The target is Protein GrpE: MENLRRRTELDIEKAHKFALEKFINELLPVIDSLDRALEVADKANPDMSAMVEGIELTLKSMLDVVRKFGVEVIAETNVPLDPNVHQAIAMVESDDVAPGNVLGIMQKGYTLNGRTIRAAMVTVAKAKA

The starting binder is this minibinder: MSLKERIRIALDDLMADFSKENLKRIAKEIKKLEKEISPEDAIFKEALKALRILIRTIKNAPDSAGEIVDELKNNVIPKLYKILKKALN

Structure prediction before any mutation:
């Protein structure tokens, strides 16, 4: 009787945790859209300055919200490729970044409570031939 | 009615009512409006798409996400609304 009651409570906790993690995962496309908007922005155009700043603040708020619930961003360059958090999509010649290290971030990755929920899509430096 | 006025109405309607029924209606309307936006307005189009994805995500949120939903409604949606509304002027 006690073991059944404890198992039922654990199952309810698992269901709530899973639903919360699924919801967080569904927010990642919102962050991606904000990142995309900043990528296409003409930051040299002063008429776009207020829009760019507003999107940057919104992105910061969005990231602060998800970080509060255990999300971390995978976006560091010039670190060794780590298959647990990176997916290499291309090898690119580089003078500045050591071969085998992450050269660029094509799409940011995310962990939730230390578990990768989306690997970062990266380019990896290779030696010039 | 002009594309700008239709977008303005959708944004104002969103801010007036966060019920699931209204979020569903506004998300559908925004999706149609996005298709009419010129590729030359890419930053506005991506910001509007971000809003649509956000309100759809909130509409489908489980009960356990209530604190996250409150943060998004109080902090993120108003910022997106202000950016998009200002850009229509």
């Amino acid at each position: 009787m006690e073991n059944l009651r404890r198992r039922t409570e654990l199952d309810i906790e698992k269901a709530h945790k899973f639903a919360l993690e699924k919801f967080i995962n569904e927010l990642l496309p919102v962050i991606d859209s904000l990142d995309r908007a900043l990528e296409v922005a003409d930051k040299a155009n002063p008429d776009m300055s207020a829009m760019v700043e507003g999107i940057e603040l919104t992105l910061k708020s969005m990231l602060d919200v998800v970080r509060k619930f255990g999300v971390e961003v995978i976006a560091e360059t010039n670190v060794p490729l780590d298959p647990n958090v990176h997916q290499a999509i291309a090898m690119v010649e580089s003078d500045d970044v050591a071969p085998g290290n992450v050269l660029g971030i094509m799409q940011k990755g995310y962990t939730l409570n230390g578990r990768t929920i989306r690997a970062a899509m990266v380019t990896v430096a290779k030696a010039k031939a | 009615m002009s594309l700008k006025e239709r977008i303005r109405i959708a944004l104002d309607d969103l801010m007036a009512d966060f019920s699931k029924e209204n979020l569903k209606r506004i998300a559908k309307e925004i999706k149609k409006l996005e298709k009419e936006i010129s590729p030359e307005d890419a930053i506005f189009k991506e910001a509007l798409k971000a809003l649509r994805i956000l309100i759809r995500t909130i509409k489908n949120a489980p009960d356990s996400a209530g604190e996250i939903v409150d943060e998004l409604k109080n902090n993120v949606i108003p910022k997106l609304y202000k950016i998009l509304k200002k850009a229509l002027n």

All structures and binding outcomes described here come from computer prediction, not from measurement.

Consider I53L, which is predicted to leave binding about where it was. On binder helix 3, I53 lies against the target's P29 and V30. Leucine keeps only P29, while binder T57 gains a hydrogen bond to the backbone of target E26. The starting design remains the current lead.

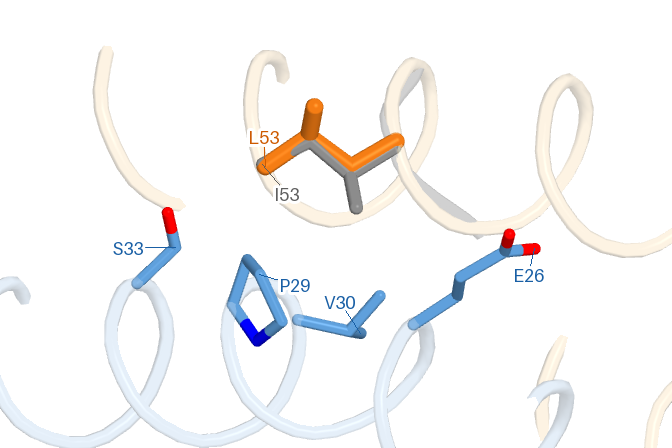
I53L near target E26, P29, V30 and S33, with the old side chain gray, the new one orange and target residues blue. Throughout, dashed lines are the polar contacts of just the one model drawn; the text follows the consensus of the predictions, so the two can differ.

If I43V/A50N/A61Y/K79N is introduced, predicted binding weakens sharply, and the candidate cannot be placed reliably on the target. In the lead, binder I43 nestles among target A37, A41, M48, M51 and I55, while binder A50, A61 and K79 meet target L34, F23 and T58, respectively. A smaller residue at 43 or a polar one at 50 could spoil hydrophobic packing, but no single mutation can be blamed.

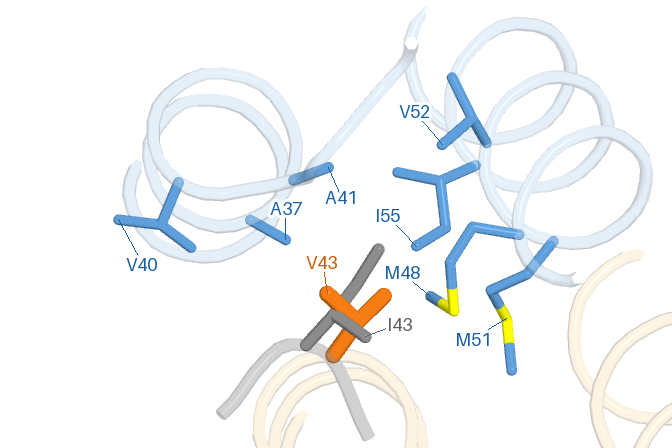
I43V among target A37, A41, M48, M51 and I55.

When you put L54V into the binder, predicted affinity falls steeply, and no dependable pose emerges. L54, on helix 3, rests against target V30. Valine is also hydrophobic, so its shorter reach or poorer fit in a helix is the likely problem.

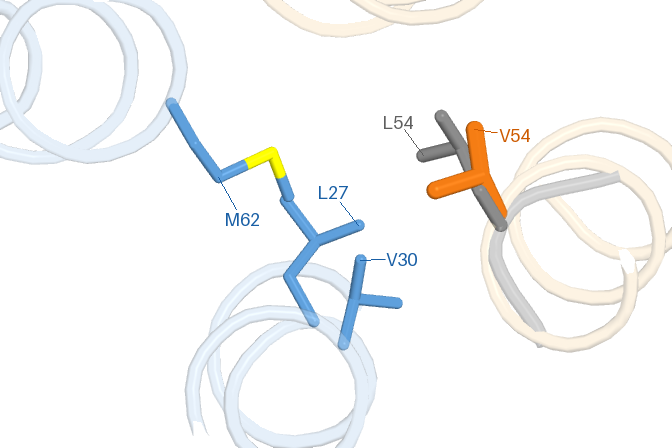
L54V, laid onto the earlier design's pose, near target L27, V30 and M62.

When introduced together, A61L/S64P/I68V/K79R impairs predicted binding and leaves the pose uncertain. Binder loop residues A61 and S64 had touched target F23 and H16, and on helix 4, I68 had covered target F23, I24 and F69, with K79 against target T58. Trimming I68 or stiffening the loop might be responsible.

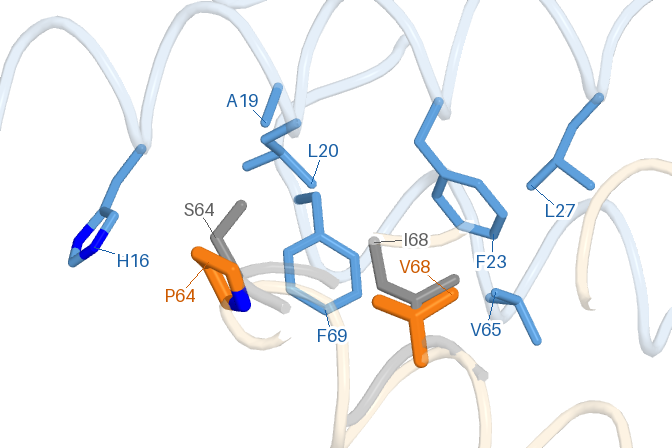
I68V and S64P near target H16, F23 and F69.

When A65F/V76P is applied, binding should strengthen greatly. In the binder loop, A65 reached only target F23, whereas phenylalanine spreads across A19, L20 and F23. On helix 4, proline keeps valine's contact with target M62 but gives up S61. Covering more hydrophobic surface plausibly helps, although the proline may contribute too. This candidate becomes the current lead.

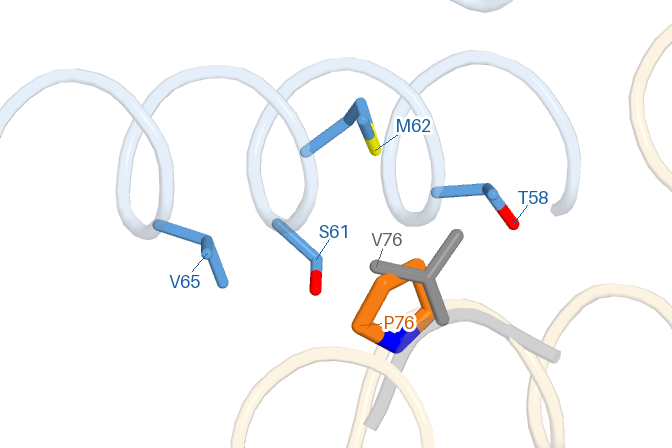
V76P near target T58, S61, M62 and V65.

Consider I43L/E71D, which makes little difference to predicted binding. Leucine at binder position 43 keeps target A41, M48 and M51 and adds A37 and I55. Aspartate at 71 preserves the salt bridge to target K68. Both mutations conserve the original chemistry, which may explain the tolerance. The lead is unchanged.

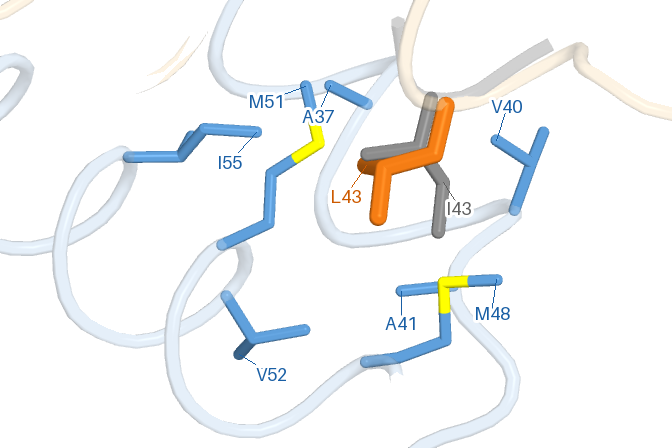
I43L among target A37, A41, M48, M51 and I55.

If E46I/F65Y is introduced, binding is expected to weaken greatly. Isoleucine at binder position 46 trades target R36 for S33, removing a negative charge from beside an arginine. Tyrosine at 65 keeps phenylalanine's packing and adds hydrogen bonds to the target backbone at H16, A19 and L20. The lost charge or a crowded hydroxyl could be costly; either way, extra hydrogen bonds guarantee nothing.

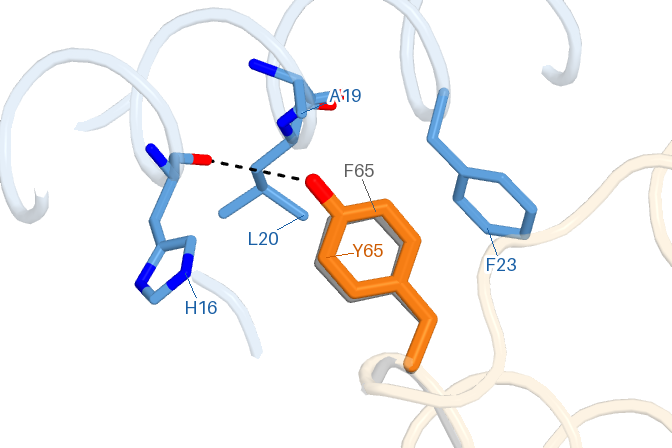
F65Y near target H16, A19, L20 and F23.

When you put L72D into the binder, computed affinity drops sharply, with no trustworthy pose. From helix 4, L72 sits among target L27, M62 and V65. Aspartate would bury a charge in this hydrophobic patch, probably at a heavy cost in lost hydration.

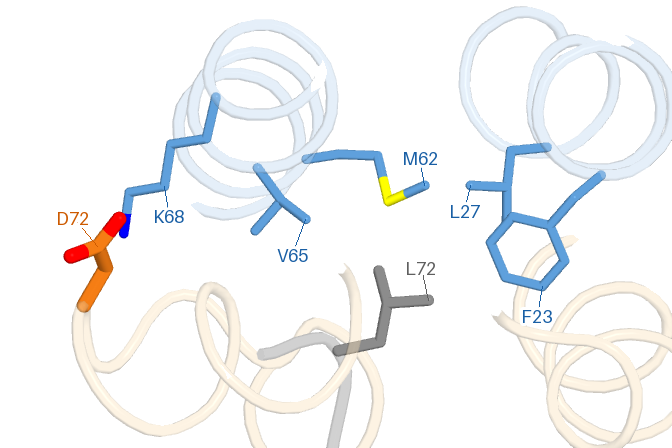
L72D, laid onto the earlier design's pose, near target L27, M62 and V65.

When introduced into this binder, K79S improves predicted binding. The long lysine on helix 4 lay against target T58 and S61; serine stays against T58 and hydrogen-bonds to it. Binder T57 also gains a hydrogen bond to the backbone of target E26. Shedding lysine's bulk and charge may matter as much as either bond. This candidate is the new lead.

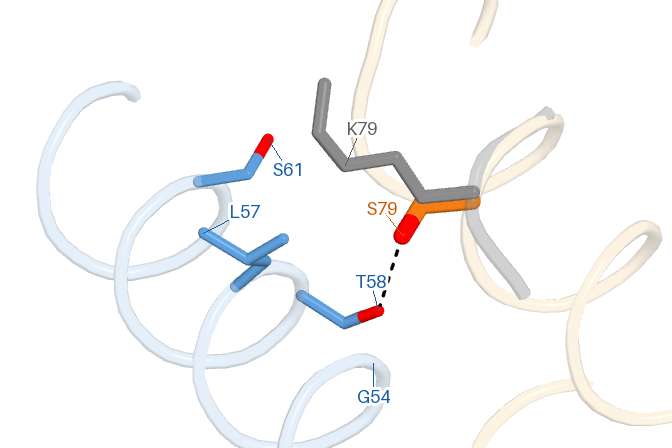
K79S near target G54, L57, T58 and S61.

When K49R/I53S/A61V/E71F is applied, binding should weaken greatly, and the pose becomes unreliable. Binder K49 only grazed target S33, and A61 touched target F23. More suggestive, though unproven, are the removal of I53's hydrophobic cover over target P29 and V30 and the loss of the charge that paired E71 with target K68.

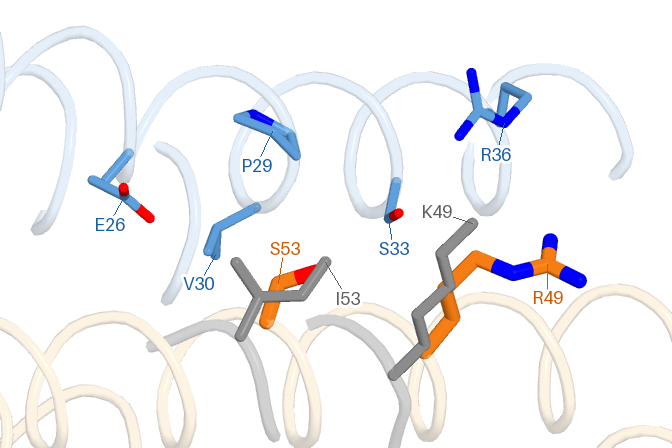
I53S and K49R near target P29, V30 and S33.

Consider S79T, which worsens predicted binding. Threonine still touches target T58 but no longer hydrogen-bonds to it. Elsewhere, binder A87 loses target M51 and binder N75 gains a hydrogen bond to target S61. Threonine's branch so close to the backbone may shift how helix 4 sits.

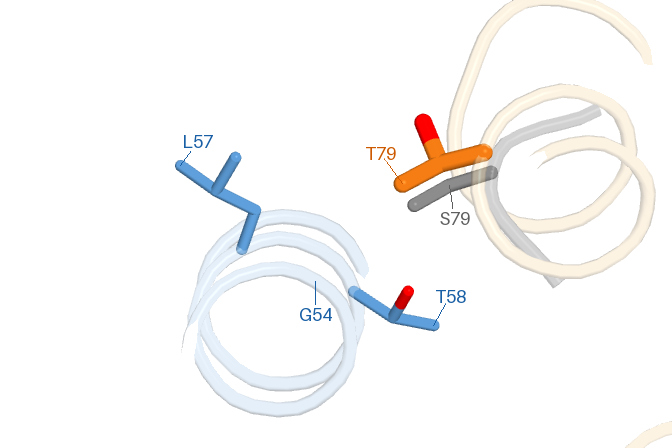
S79T near target G54, L57 and T58.

If I53L/A87E is introduced, predicted binding weakens markedly. Leucine again keeps target P29 and loses V30, while glutamate on helix 4 touches target M51, just as alanine did. These small contact changes do not explain so large a drop.

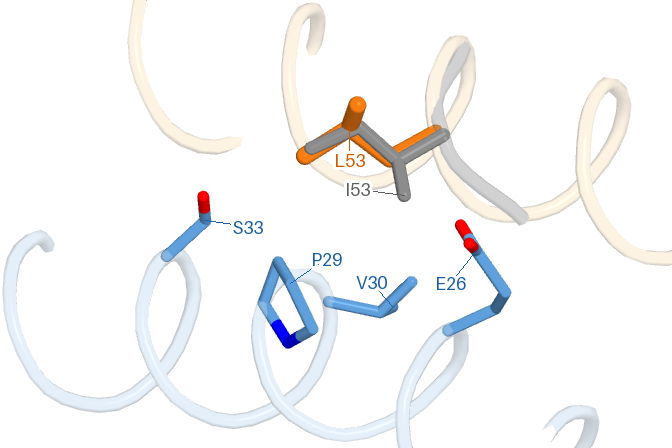
I53L near target E26, P29, V30 and S33.

When you put A42S/L54D/N75S/L80K into the binder, expected affinity plunges, and no convincing pose is found. Binder A42 only brushed target V40, and N75 touched target S61. L54 lay against target V30 and M62, and L80 against target T58. Charging those leucine positions is the likeliest harm, particularly as 54 has already proved sensitive.

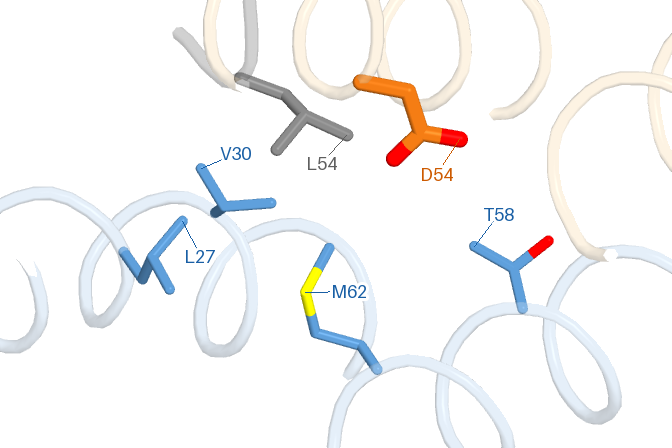
L54D near target L27, V30, T58 and M62.

When introduced alone into the current lead, I53L has little effect on predicted binding and is not kept. Once more, leucine holds target P29 and lets go of V30. The drop with I53L/A87E therefore seems to stem from A87E or from the pairing.

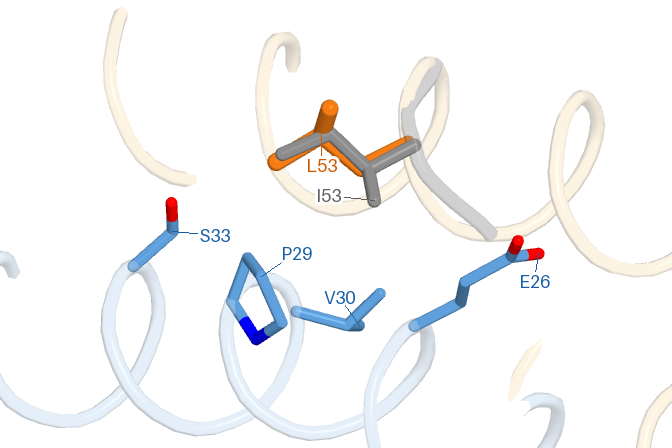
I53L beside target P29 and V30.

When I53L/F65V/I83T/A87E is applied, binding should strengthen. Valine in the binder loop keeps target A19 and F23 but releases L20, and threonine on helix 4 keeps target M51 and G54 but releases I55. L53 and E87 touch target P29 and M51, as before. Meanwhile, binder A47 reaches target I55, V69 reaches target F23, and N75 hydrogen-bonds to target S61.

The smaller side chains may let the helices settle differently, though no one mutation earns the credit. A pair that was damaging by itself now belongs to the new lead, so context matters.

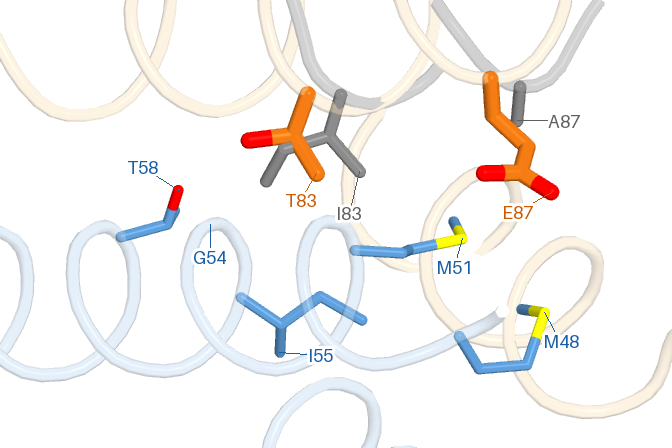
I83T and A87E near target M51, G54 and I55.

Consider A47P/E87D, which leaves predicted binding roughly level. Proline on helix 3 keeps target I55 and adds A37, while binder I43 loses target A41. Aspartate at 87 still touches target M51. The small gain and loss may offset each other, and the lead stands.

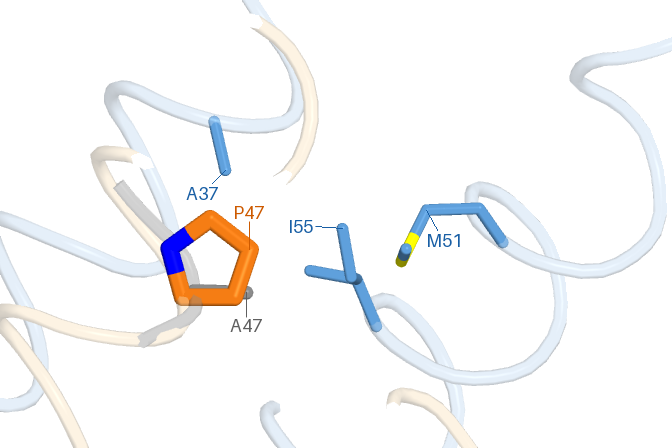
A47P near target A37, M51 and I55.

If E71D/E87D is introduced, predicted binding stays about the same. Binder D71 loses target F69 but retains V65 and the salt bridge to K68, which binder E67 now joins. D87 stays against target M51. Either acid seems to serve at both positions, and the lead is retained.

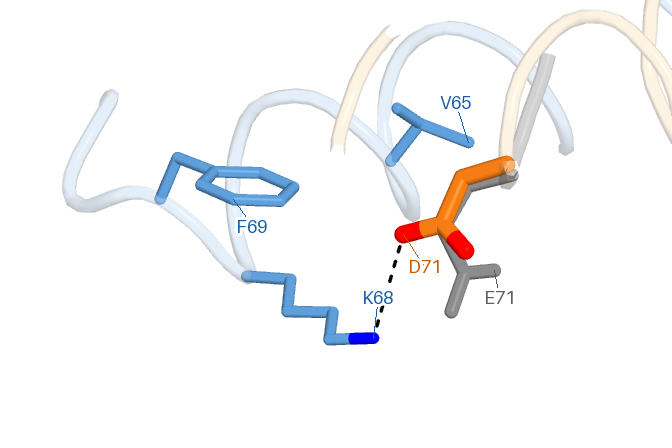
E71D near target V65, K68 and F69.

When you put A47S/S79L into the binder, computed affinity holds about steady. Serine at 47 only skims target A37, M51 and I55. Leucine at 79 touches target T58 without a hydrogen bond, while binder E46 gains one to target S33. The bond to T58 thus appears dispensable in this setting. Neither mutation is carried forward.

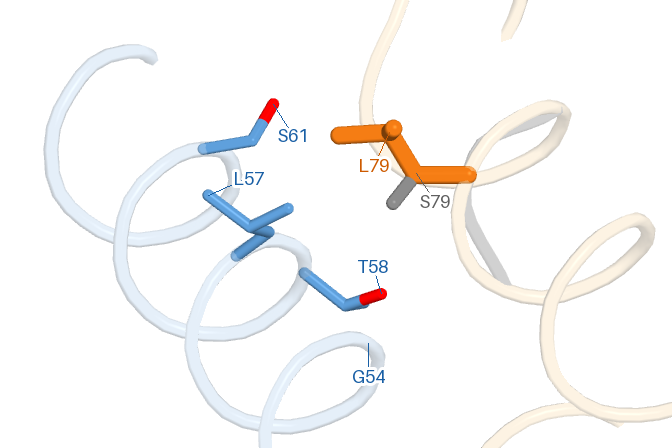
S79L near target G54, L57, T58 and S61.

The best design overall carries I53L/A65V/V76P/K79S/I83T/A87E and is predicted to bind far better than the start, with a confidently modelled interface. Its sequence is: MSLKERIRIALDDLMADFSKENLKRIAKEIKKLEKEISPEDAIFKEALKALRLLIRTIKNAPDSVGEIVDELKNNPIPSLYKTLKKELN

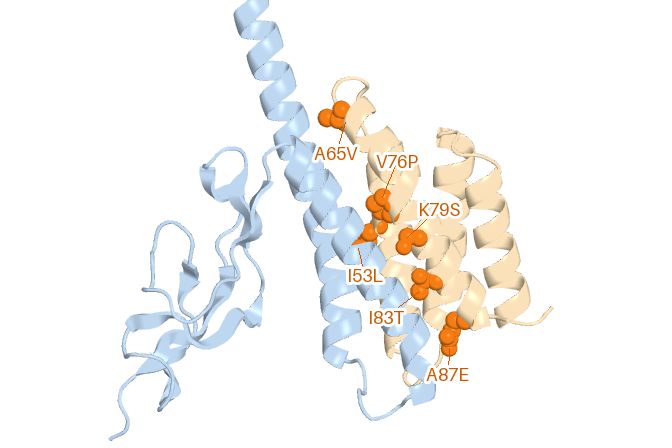
The final complex, with the target pale blue, the binder pale orange and side chains that differ from the start shown as orange spheres.

Against GrpE, the predictions favor a largely hydrophobic face built from binder helices 3 and 4 and the loop between them. Leucine is favored at binder position 54, against target V30, and at 72, against target F23, L27, M62 and V65. Isoleucine or leucine suits 43, near target M48 and M51, and 53, over target P29. Binder A61, I68, V69 and a nonpolar residue at 65 surround target F23; valine and phenylalanine at 65 each appeared in an improved candidate, as did proline at 76.

Around this core, the predictions favor an acid at binder position 71 for target K68 and serine over lysine or threonine at 79, beside target T58, where leucine was also tolerated alongside A47S. The best design adds hydrogen bonds from binder T57 and N75 to target E26 and S61.

The clearest things to avoid are valine at binder position 54 and aspartate at 72. Polar or charged replacements at 50, 53, 54 and 80, and the E46I/F65Y pair, are also suspect, though they were tested only in combination. Glutamate at 87 is best judged together with the mutations that accompany it.